Nanobody replacements against a bacterial YCII-related domain-containing protein

Target, the YCII-related domain-containing protein (possibly one domain of it): MAIIIVTPPKKLSEEDFEKAREDYQSYIKITADIENEIVVLGGEYHADAEKKLLEMGSKQENIWGGGYNLSINEVETNAMINIRTGRNDNPEILDAKIKAKFIKLTEKVLHEFI

Starting nanobody binder, numbered sequentially along the chain: QVKLEESGGGLVQAGGSLRLSCAASGSISSIENTGWFRQAPGKEREFVADIVSDGSITYYADSVKGRFTIYRDNYKNTVYLQMNSLKPEDTAVYYCNARLKYGSDQYWGQGTQVTVSS

Here is the predicted structure of the unmutated complex.
Amino acid sequence: MAIIIVTPPKKLSEEDFEKAREDYQSYIKITADIENEIVVLGGEYHADAEKKLLEMGSKQENIWGGGYNLSINEVETNAMINIRTGRNDNPEILDAKIKAKFIKLTEKVLHEFI
Amino acid sequence: QVKLEESGGGLVQAGGSLRLSCAASGSISSIENTGWFRQAPGKEREFVADIVSDGSITYYADSVKGRFTIYRDNYKNTVYLQMNSLKPEDTAVYYCNARLKYGSDQYWGQGTQVTVSS
Repeated sequence: MAIIIVTPPKKLSEEDFEKAREDYQSYIKITADIENEIVVLGGEYHADAEKKLLEMGSKQENIWGGGYNLSINEVETNAMINIRTGRNDNPEILDAKIKAKFIKLTEKVLHEFI
Repeated sequence: QVKLEESGGGLVQAGGSLRLSCAASGSISSIENTGWFRQAPGKEREFVADIVSDGSITYYADSVKGRFTIYRDNYKNTVYLQMNSLKPEDTAVYYCNARLKYGSDQYWGQGTQVTVSS
């Protein structure tokens, strides 16, 4: 179970990309601070990655979860950490601007490998 | 593959209590989250409560906070929803949901009816 943290201006290395997918061959778990553009790849639970981001100074309002499905080459924008009672009452990211930021950031970090 | 069986639904008077159970079987080590959604007639299915599979973190919809408690029995692979201070607007079919650690795969139970009379 490998957790890789990509903080600007750092780029994801090939070695770290392979570590991030090691436990889930066709899927990479993604948890991101969409304001500071910090991306956590891998890990067993989105909740653990969220805790790590909070410890690093991220604001909870900016942390969103999902993943990258390597089998169909799509960003997934669904995770239980996304539930914000009264603002995002679903595991899916409902706000189109937030969803677009999450997708763009995920694609930016993974761009050389997808 | 994961199989979910709900139980504990029924008819109860407003202000009353019910406890729902969701027993999981199959590939249970693959589960990241287990929780509850509900669907009232003519409405979309809505989130109620969720618990991470190691029990460390719970999530609740605002409409149920302070009244509902989700918890798990680590030995029985069963998640419970204790529903207190029930209101007529809690009337719905309650569905257990399990989400896997990888991908968007999720599993649903058959649902259990909860009816709260005024």

All structures and changes in binding described here were predicted, and none was measured.

1. Scored S56Y. Predicted verdict: neutral. Binder position 56, in CDR2, made no steady contact with the target as either serine or tyrosine, so the added ring apparently had nothing to do. Elsewhere in this mutant's model, the binder's Asp54 sat near the target's Asp48, putting two negative charges close together. The starting sequence remained the working design.

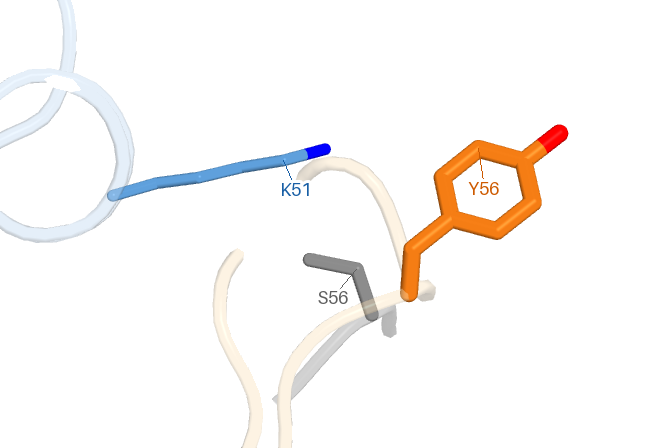
S56Y near target Lys51, with the old side chain in gray, the new one in orange and target residues in blue. The close-ups each come from a single predicted structure, whose polar contacts are dashed; the text counts only contacts that most of the models share.

2. Here's the takeaway for D54N: predicted binding improved. In the binder's CDR2, Asp54 had only grazed the target's Tyr45, whereas Asn54 packed against it. Asparagine is nearly the same size as aspartate but uncharged, so it probably paid less to shed water beside an aromatic ring, and it may also have avoided repulsion from the target's Asp48. This mutant became the working design.

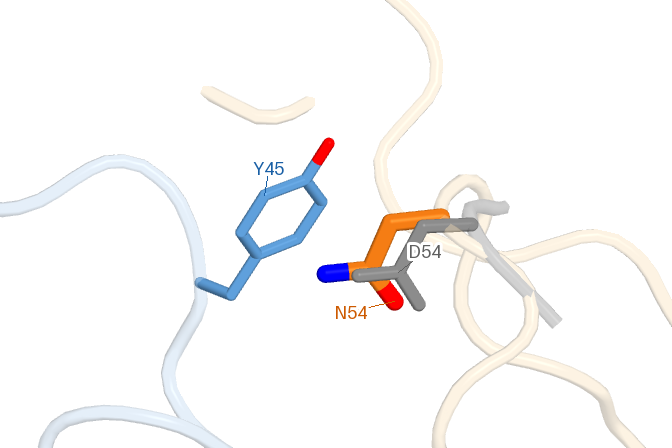
D54N beside target Tyr45.

3. Given S53G, the binder was predicted to bind the target no differently. The CDR2 serine had hydrogen-bonded to the target's Tyr45, and glycine kept only a glancing contact. Meanwhile, the binder's Phe37 picked up target Met80, its Val52 reached target Ala47, and its Tyr59 formed a hydrogen bond to target Glu50. Either these made up for the lost bond or it had been worth little. The working design kept Ser53.

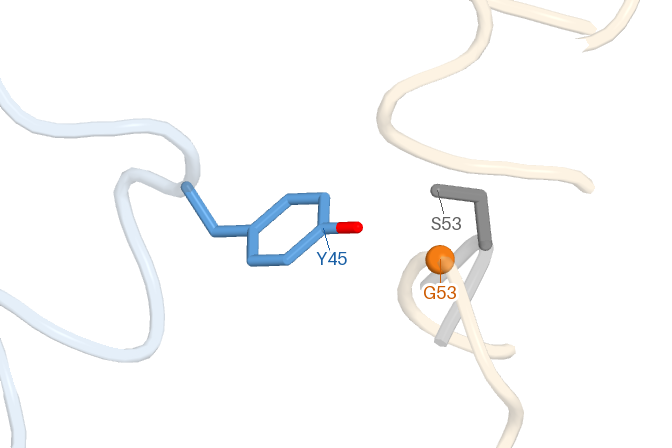
S53G beside target Tyr45.

4. With Y102M made, the binder was expected to bind equally well. Tyr102, in CDR3, had packed against the target's Tyr24 and Tyr27, and methionine reached both. A long, flexible side chain with a polarizable sulfur often sits well against aromatic rings, which may be why it could stand in for one. With nothing gained, the replacement was not carried forward.

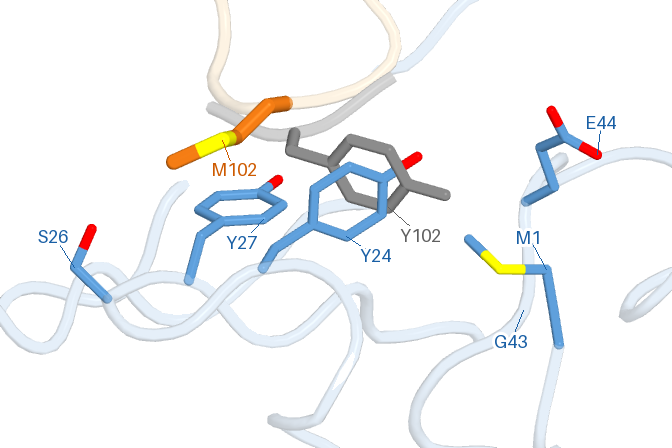
Y102M with target Tyr24, Tyr27 and Glu44 among its surroundings.

5. Scored G103S/Q106H. Predicted verdict: gain. Both replacements were in CDR3. Binder position 103 only brushed the target's Tyr27 and Glu76, before and after. Gln106 had no steady partner, but His106 hydrogen-bonded to the target's Asn78 and packed on its Pro91, a natural double role for a polar ring.

Elsewhere, binder Phe37 gained target Met80 and binder Tyr59 bonded to target Glu50, while binder Arg99 came near the like-charged target Lys29. The histidine contacts offered the most visible explanation, but neither replacement was tested alone, so the credit belonged to the pair. Both entered the working design.

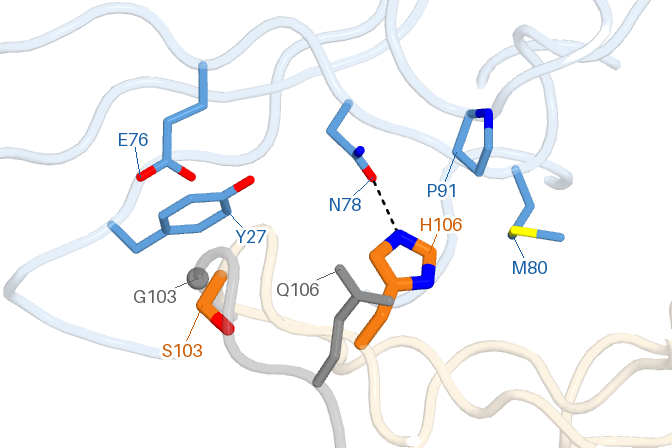
G103S/Q106H with target Tyr27, Glu76, Asn78, Met80 and Pro91.

6. Here's the takeaway for Y59I: modelled binding deteriorated. The binder's Tyr59, in CDR2, had hydrogen-bonded to Glu50 on a target helix. Isoleucine cannot make that side-chain bond and packed on the target's Ile83 instead. Binder Phe37 also lost target Met80, and binder Ile57 lost target Ala47. One new hydrophobic contact, even with binder Arg99 moving away from target Lys29, apparently did not cover these losses. Tyr59 stayed.

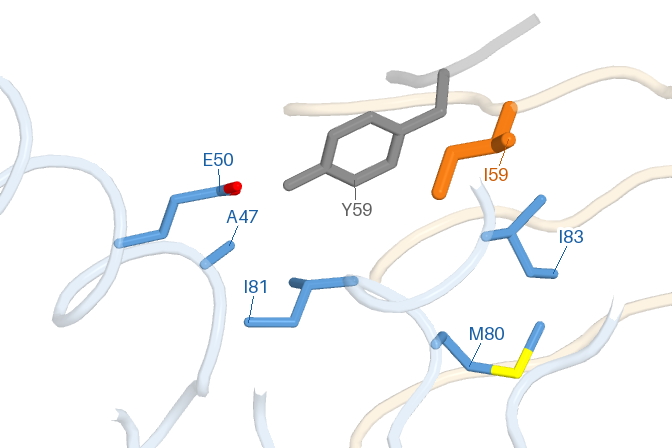
Y59I with target Ala47, Glu50, Met80, Ile81 and Ile83.

7. Given Y102L, the binder would likely bind the target worse. In the current working design, the CDR3 tyrosine lay against the target's Asp23 as well as Tyr24 and Tyr27. Leucine held on to Tyr27 alone. It is hydrophobic like methionine, but shorter and branched, so it probably lacked the reach or shape to cover this patch. The replacement was dropped.

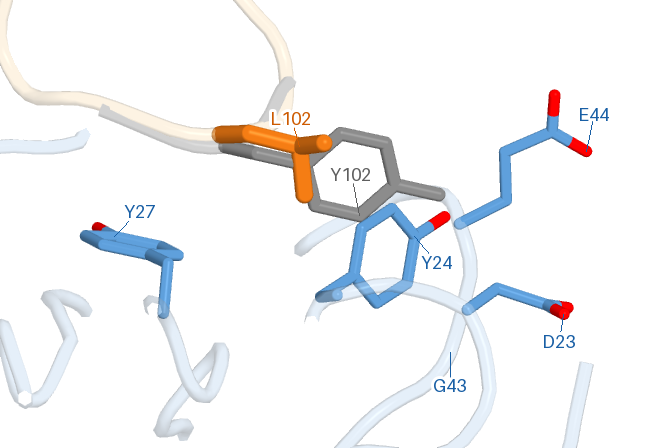
Y102L with target Asp23, Tyr24 and Tyr27.

8. With Y102W made, predicted binding was about the same. Tryptophan kept the binder tyrosine's contacts with target Asp23, Tyr24 and Tyr27, and extended to target Glu44. The site evidently had room for a larger ring system, but the extra surface brought no clear benefit, perhaps because a carboxylate is a modest packing partner. The working design kept Tyr102.

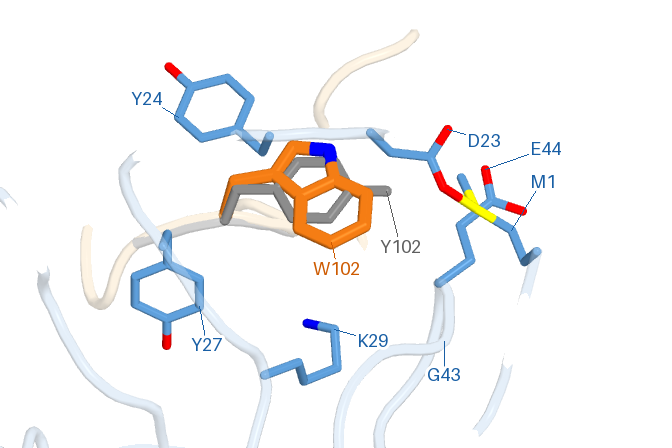
Y102W with target Asp23, Tyr24, Tyr27 and Glu44.

9. Scored E32D. Predicted verdict: a large loss. The binder's Glu32, in CDR1, had formed a salt bridge with the target's Lys29, packed on its Tyr45, and hydrogen-bonded to both the backbone and side chain of its His46. With aspartate, the complex could not be modelled reliably. The charge was unchanged and the side chain only one methylene shorter, which suggested that this network depended on exact reach. Glu32 was retained.

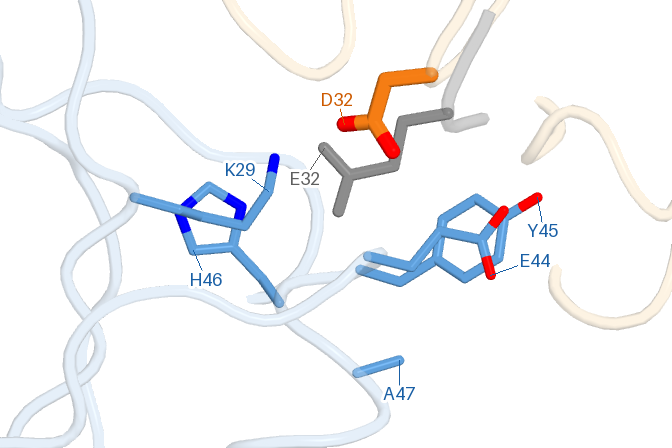
E32D with target Lys29, Tyr45 and His46.

10. Here's the takeaway for Y102T: computed binding deteriorated sharply. Threonine at this CDR3 position still touched the target's Tyr24 and Tyr27 but lost Asp23. Methionine had touched the same two rings without penalty in an earlier working design, so the list of partners did not explain the drop. A short, polar, beta-branched side chain plausibly covered much less of them. The mutant was set aside.

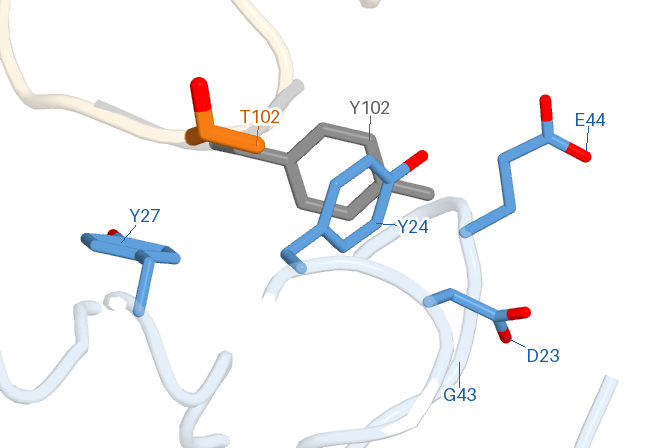
Y102T with target Asp23, Tyr24 and Tyr27.

11. Given Y59S/R99E, the binder was expected to bind far worse. Its Tyr59, in CDR2, had bonded to the target's Glu50. Its Arg99, in CDR3, had hydrogen-bonded to the backbone and side chain of target Asn78 and packed on target Ala79 and Met80, despite lying near target Lys29.

No dependable binding arrangement emerged for the mutant. Glutamate might have looked a better neighbor for that lysine, but it cannot donate hydrogen bonds as arginine does, and serine has far less reach than tyrosine. Either replacement or both could have been responsible, and neither was kept.

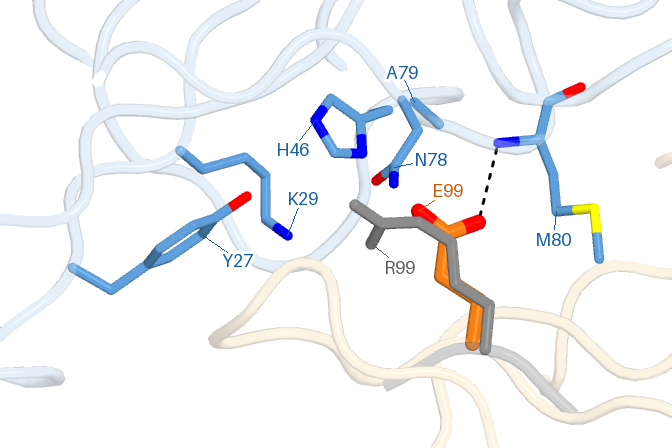
R99E with target Lys29, Asn78, Ala79 and Met80.

12. With N54F made, the binder was predicted to bind worse. Phenylalanine packed on the target's Tyr45, as the CDR2 asparagine had, but other contacts shifted. Binder Tyr59 traded its bond to target Glu50 for packing on Met80 and Ile81, and binder Ile57 lost target Ala47. Binder Phe47 gained target Pro91, and binder Arg99 drew away from target Lys29. The bulky ring may have nudged the nanobody into a less favorable fit. Asn54 stayed.

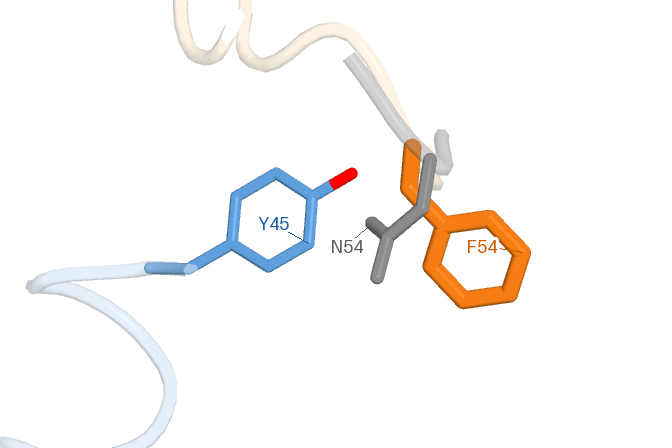
N54F beside target Tyr45.

13. Scored E32T. Predicted verdict: a heavy loss. Threonine removed both the charge and the length with which the binder's CDR1 glutamate had engaged target Lys29, Tyr45 and His46, and the model gave no trustworthy placement on the target. Taken with the aspartate result, this pointed to a need for a side chain as long as glutamate's, probably with its carboxylate too. The working design was unchanged.

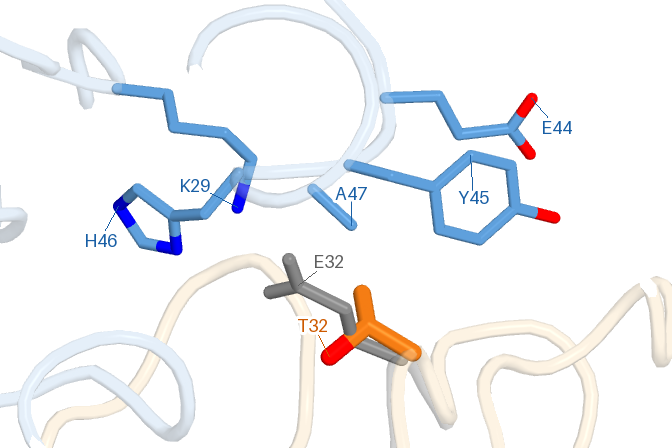
E32T laid onto the earlier design's pose, with target Lys29, Tyr45 and His46.

14. Here's the takeaway for Y102R: predicted binding deteriorated greatly. Arginine in this CDR3 position packed on the target's Tyr24 only, giving up Asp23 and Tyr27, and it formed no salt bridge with the nearby acidic residues. The binder also lost its Ile57 contact with target Ala47 and its Tyr59 bond to target Glu50, while its Arg99 left target Lys29. Length alone was apparently not enough, and the patch seemed to prefer an uncharged surface. Tyr102 was kept.

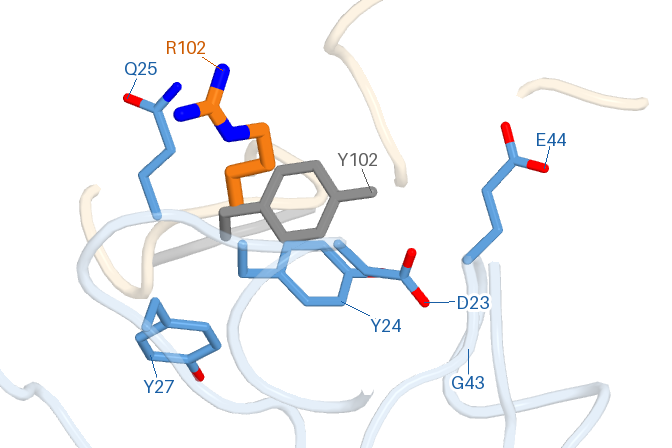
Y102R with target Asp23, Tyr24, Tyr27 and Glu44.

15. Given N54P, the binder would likely bind the target much worse. The binder's Asn54 had rested against target Tyr45, and with proline there the complex had no convincing modelled structure. Proline restricts the backbone and removes its amide hydrogen, so it may have distorted this part of CDR2, although there were no reliable contacts to confirm that. The replacement was rejected.

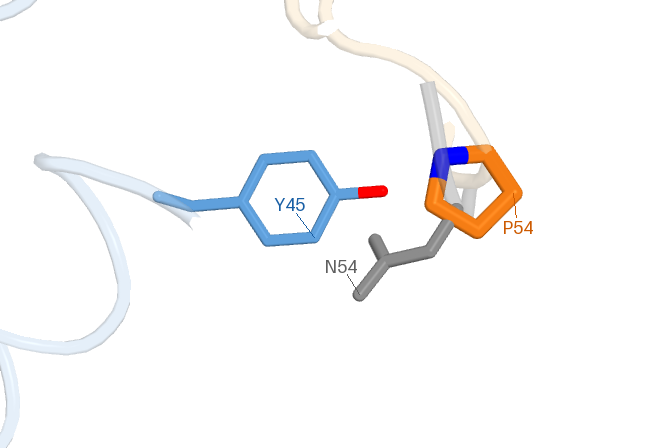
N54P beside target Tyr45.

16. With S103Y made, the binder was expected to bind far worse. The CDR3 serine had only skimmed the target's Tyr27 and Glu76, and the tyrosine mutant could not be placed on the target with confidence. A light contact need not mean there is space to fill. The ring may have crowded the target or displaced the binder's neighboring Tyr102 and Ser104, both of which contacted it. Ser103 remained.

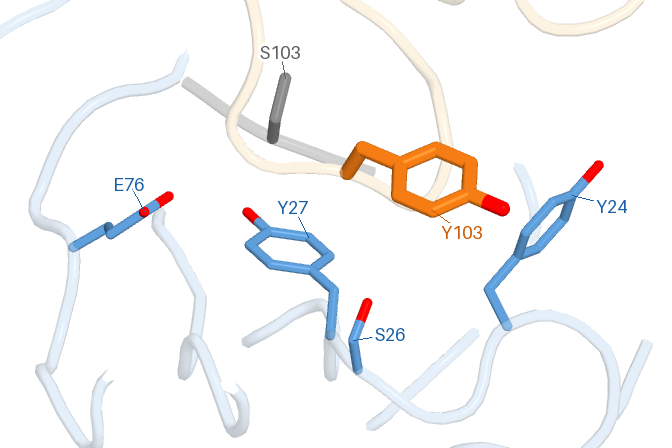
S103Y with target Tyr24, Ser26, Tyr27 and Glu76.

17. Scored I57A. Predicted verdict: gain. The binder's Ile57, in CDR2, had packed on Ala47 in a target helix, and alanine kept only a faint contact with it. No new interaction appeared, so the contacts did not explain the improvement. The smaller side chain might have relieved crowding or let the loop settle more easily. This mutant became the working design.

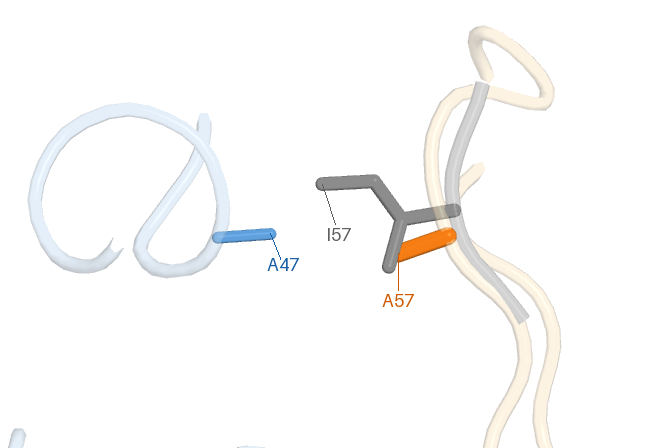
I57A beside target Ala47.

18. Here's the takeaway for S103L: modelled binding deteriorated. Leucine turned the CDR3 serine's slight contact with target Tyr27 into real packing, but the binder's adjacent Ser104 stopped packing on target Glu76. As with tyrosine, though less severely, extra bulk here seemed to cost more than it contributed. The working design kept Ser103.

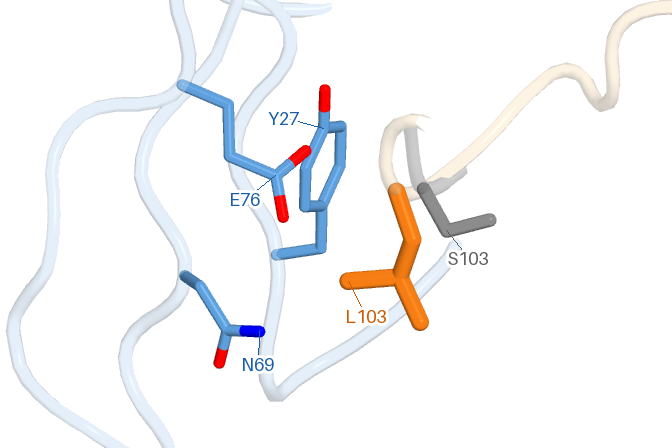
S103L with target Tyr27, Asn69 and Glu76.

The best design overall was mutant 17, carrying D54N/I57A/G103S/Q106H. It was predicted to bind far better than the starting nanobody, and its interface was modelled with confidence.

Final binder sequence: QVKLEESGGGLVQAGGSLRLSCAASGSISSIENTGWFRQAPGKEREFVADIVSNGSATYYADSVKGRFTIYRDNYKNTVYLQMNSLKPEDTAVYYCNARLKYSSDHYWGQGTQVTVSS

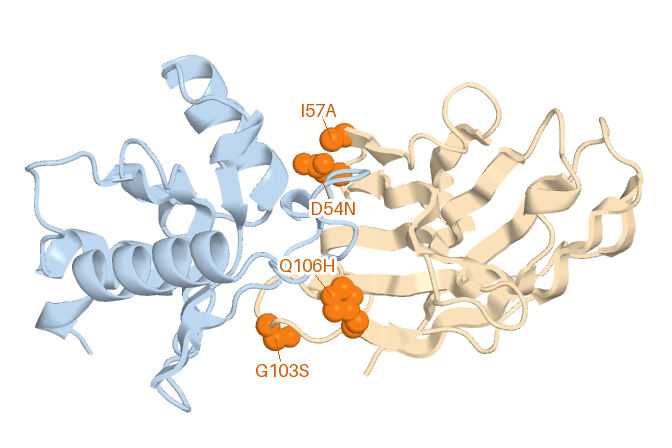
The whole final complex, with the target in pale blue, the binder in pale orange and side chains that differ from the start as orange spheres.

For this target, the predictions favored glutamate at binder position 32, long enough to engage target Lys29, Tyr45 and His46 together. At binder position 102, they favored a large uncharged side chain against target Tyr24 and Tyr27: tyrosine, with tryptophan or methionine about as good. Binder Tyr59 was preferred for its bond to target Glu50, and a compact, neutral asparagine at 54 suited target Tyr45. Small residues fitted best at binder positions 57 and 103, and His106, introduced together with Ser103, added contacts with target Asn78 and Pro91.

The rest of the modelled interface was not tested one residue at a time. Binder Asn33, Phe37, Phe47, Asp50 and Arg99 surrounded target Met80, with Arg99 also bonding to target Asn78. Binder Lys101 formed a salt bridge with target Glu44, and binder Ser104 hydrogen-bonded to target Glu76. The single replacements tried at binder positions 53 and 56 made little predicted difference.

On the binder, the predictions argued against shortening Glu32, placing leucine, threonine or arginine at 102, adding bulk at 103, and using aspartate, phenylalanine or especially proline at 54. They also disfavored isoleucine at 59 and the Y59S/R99E pair.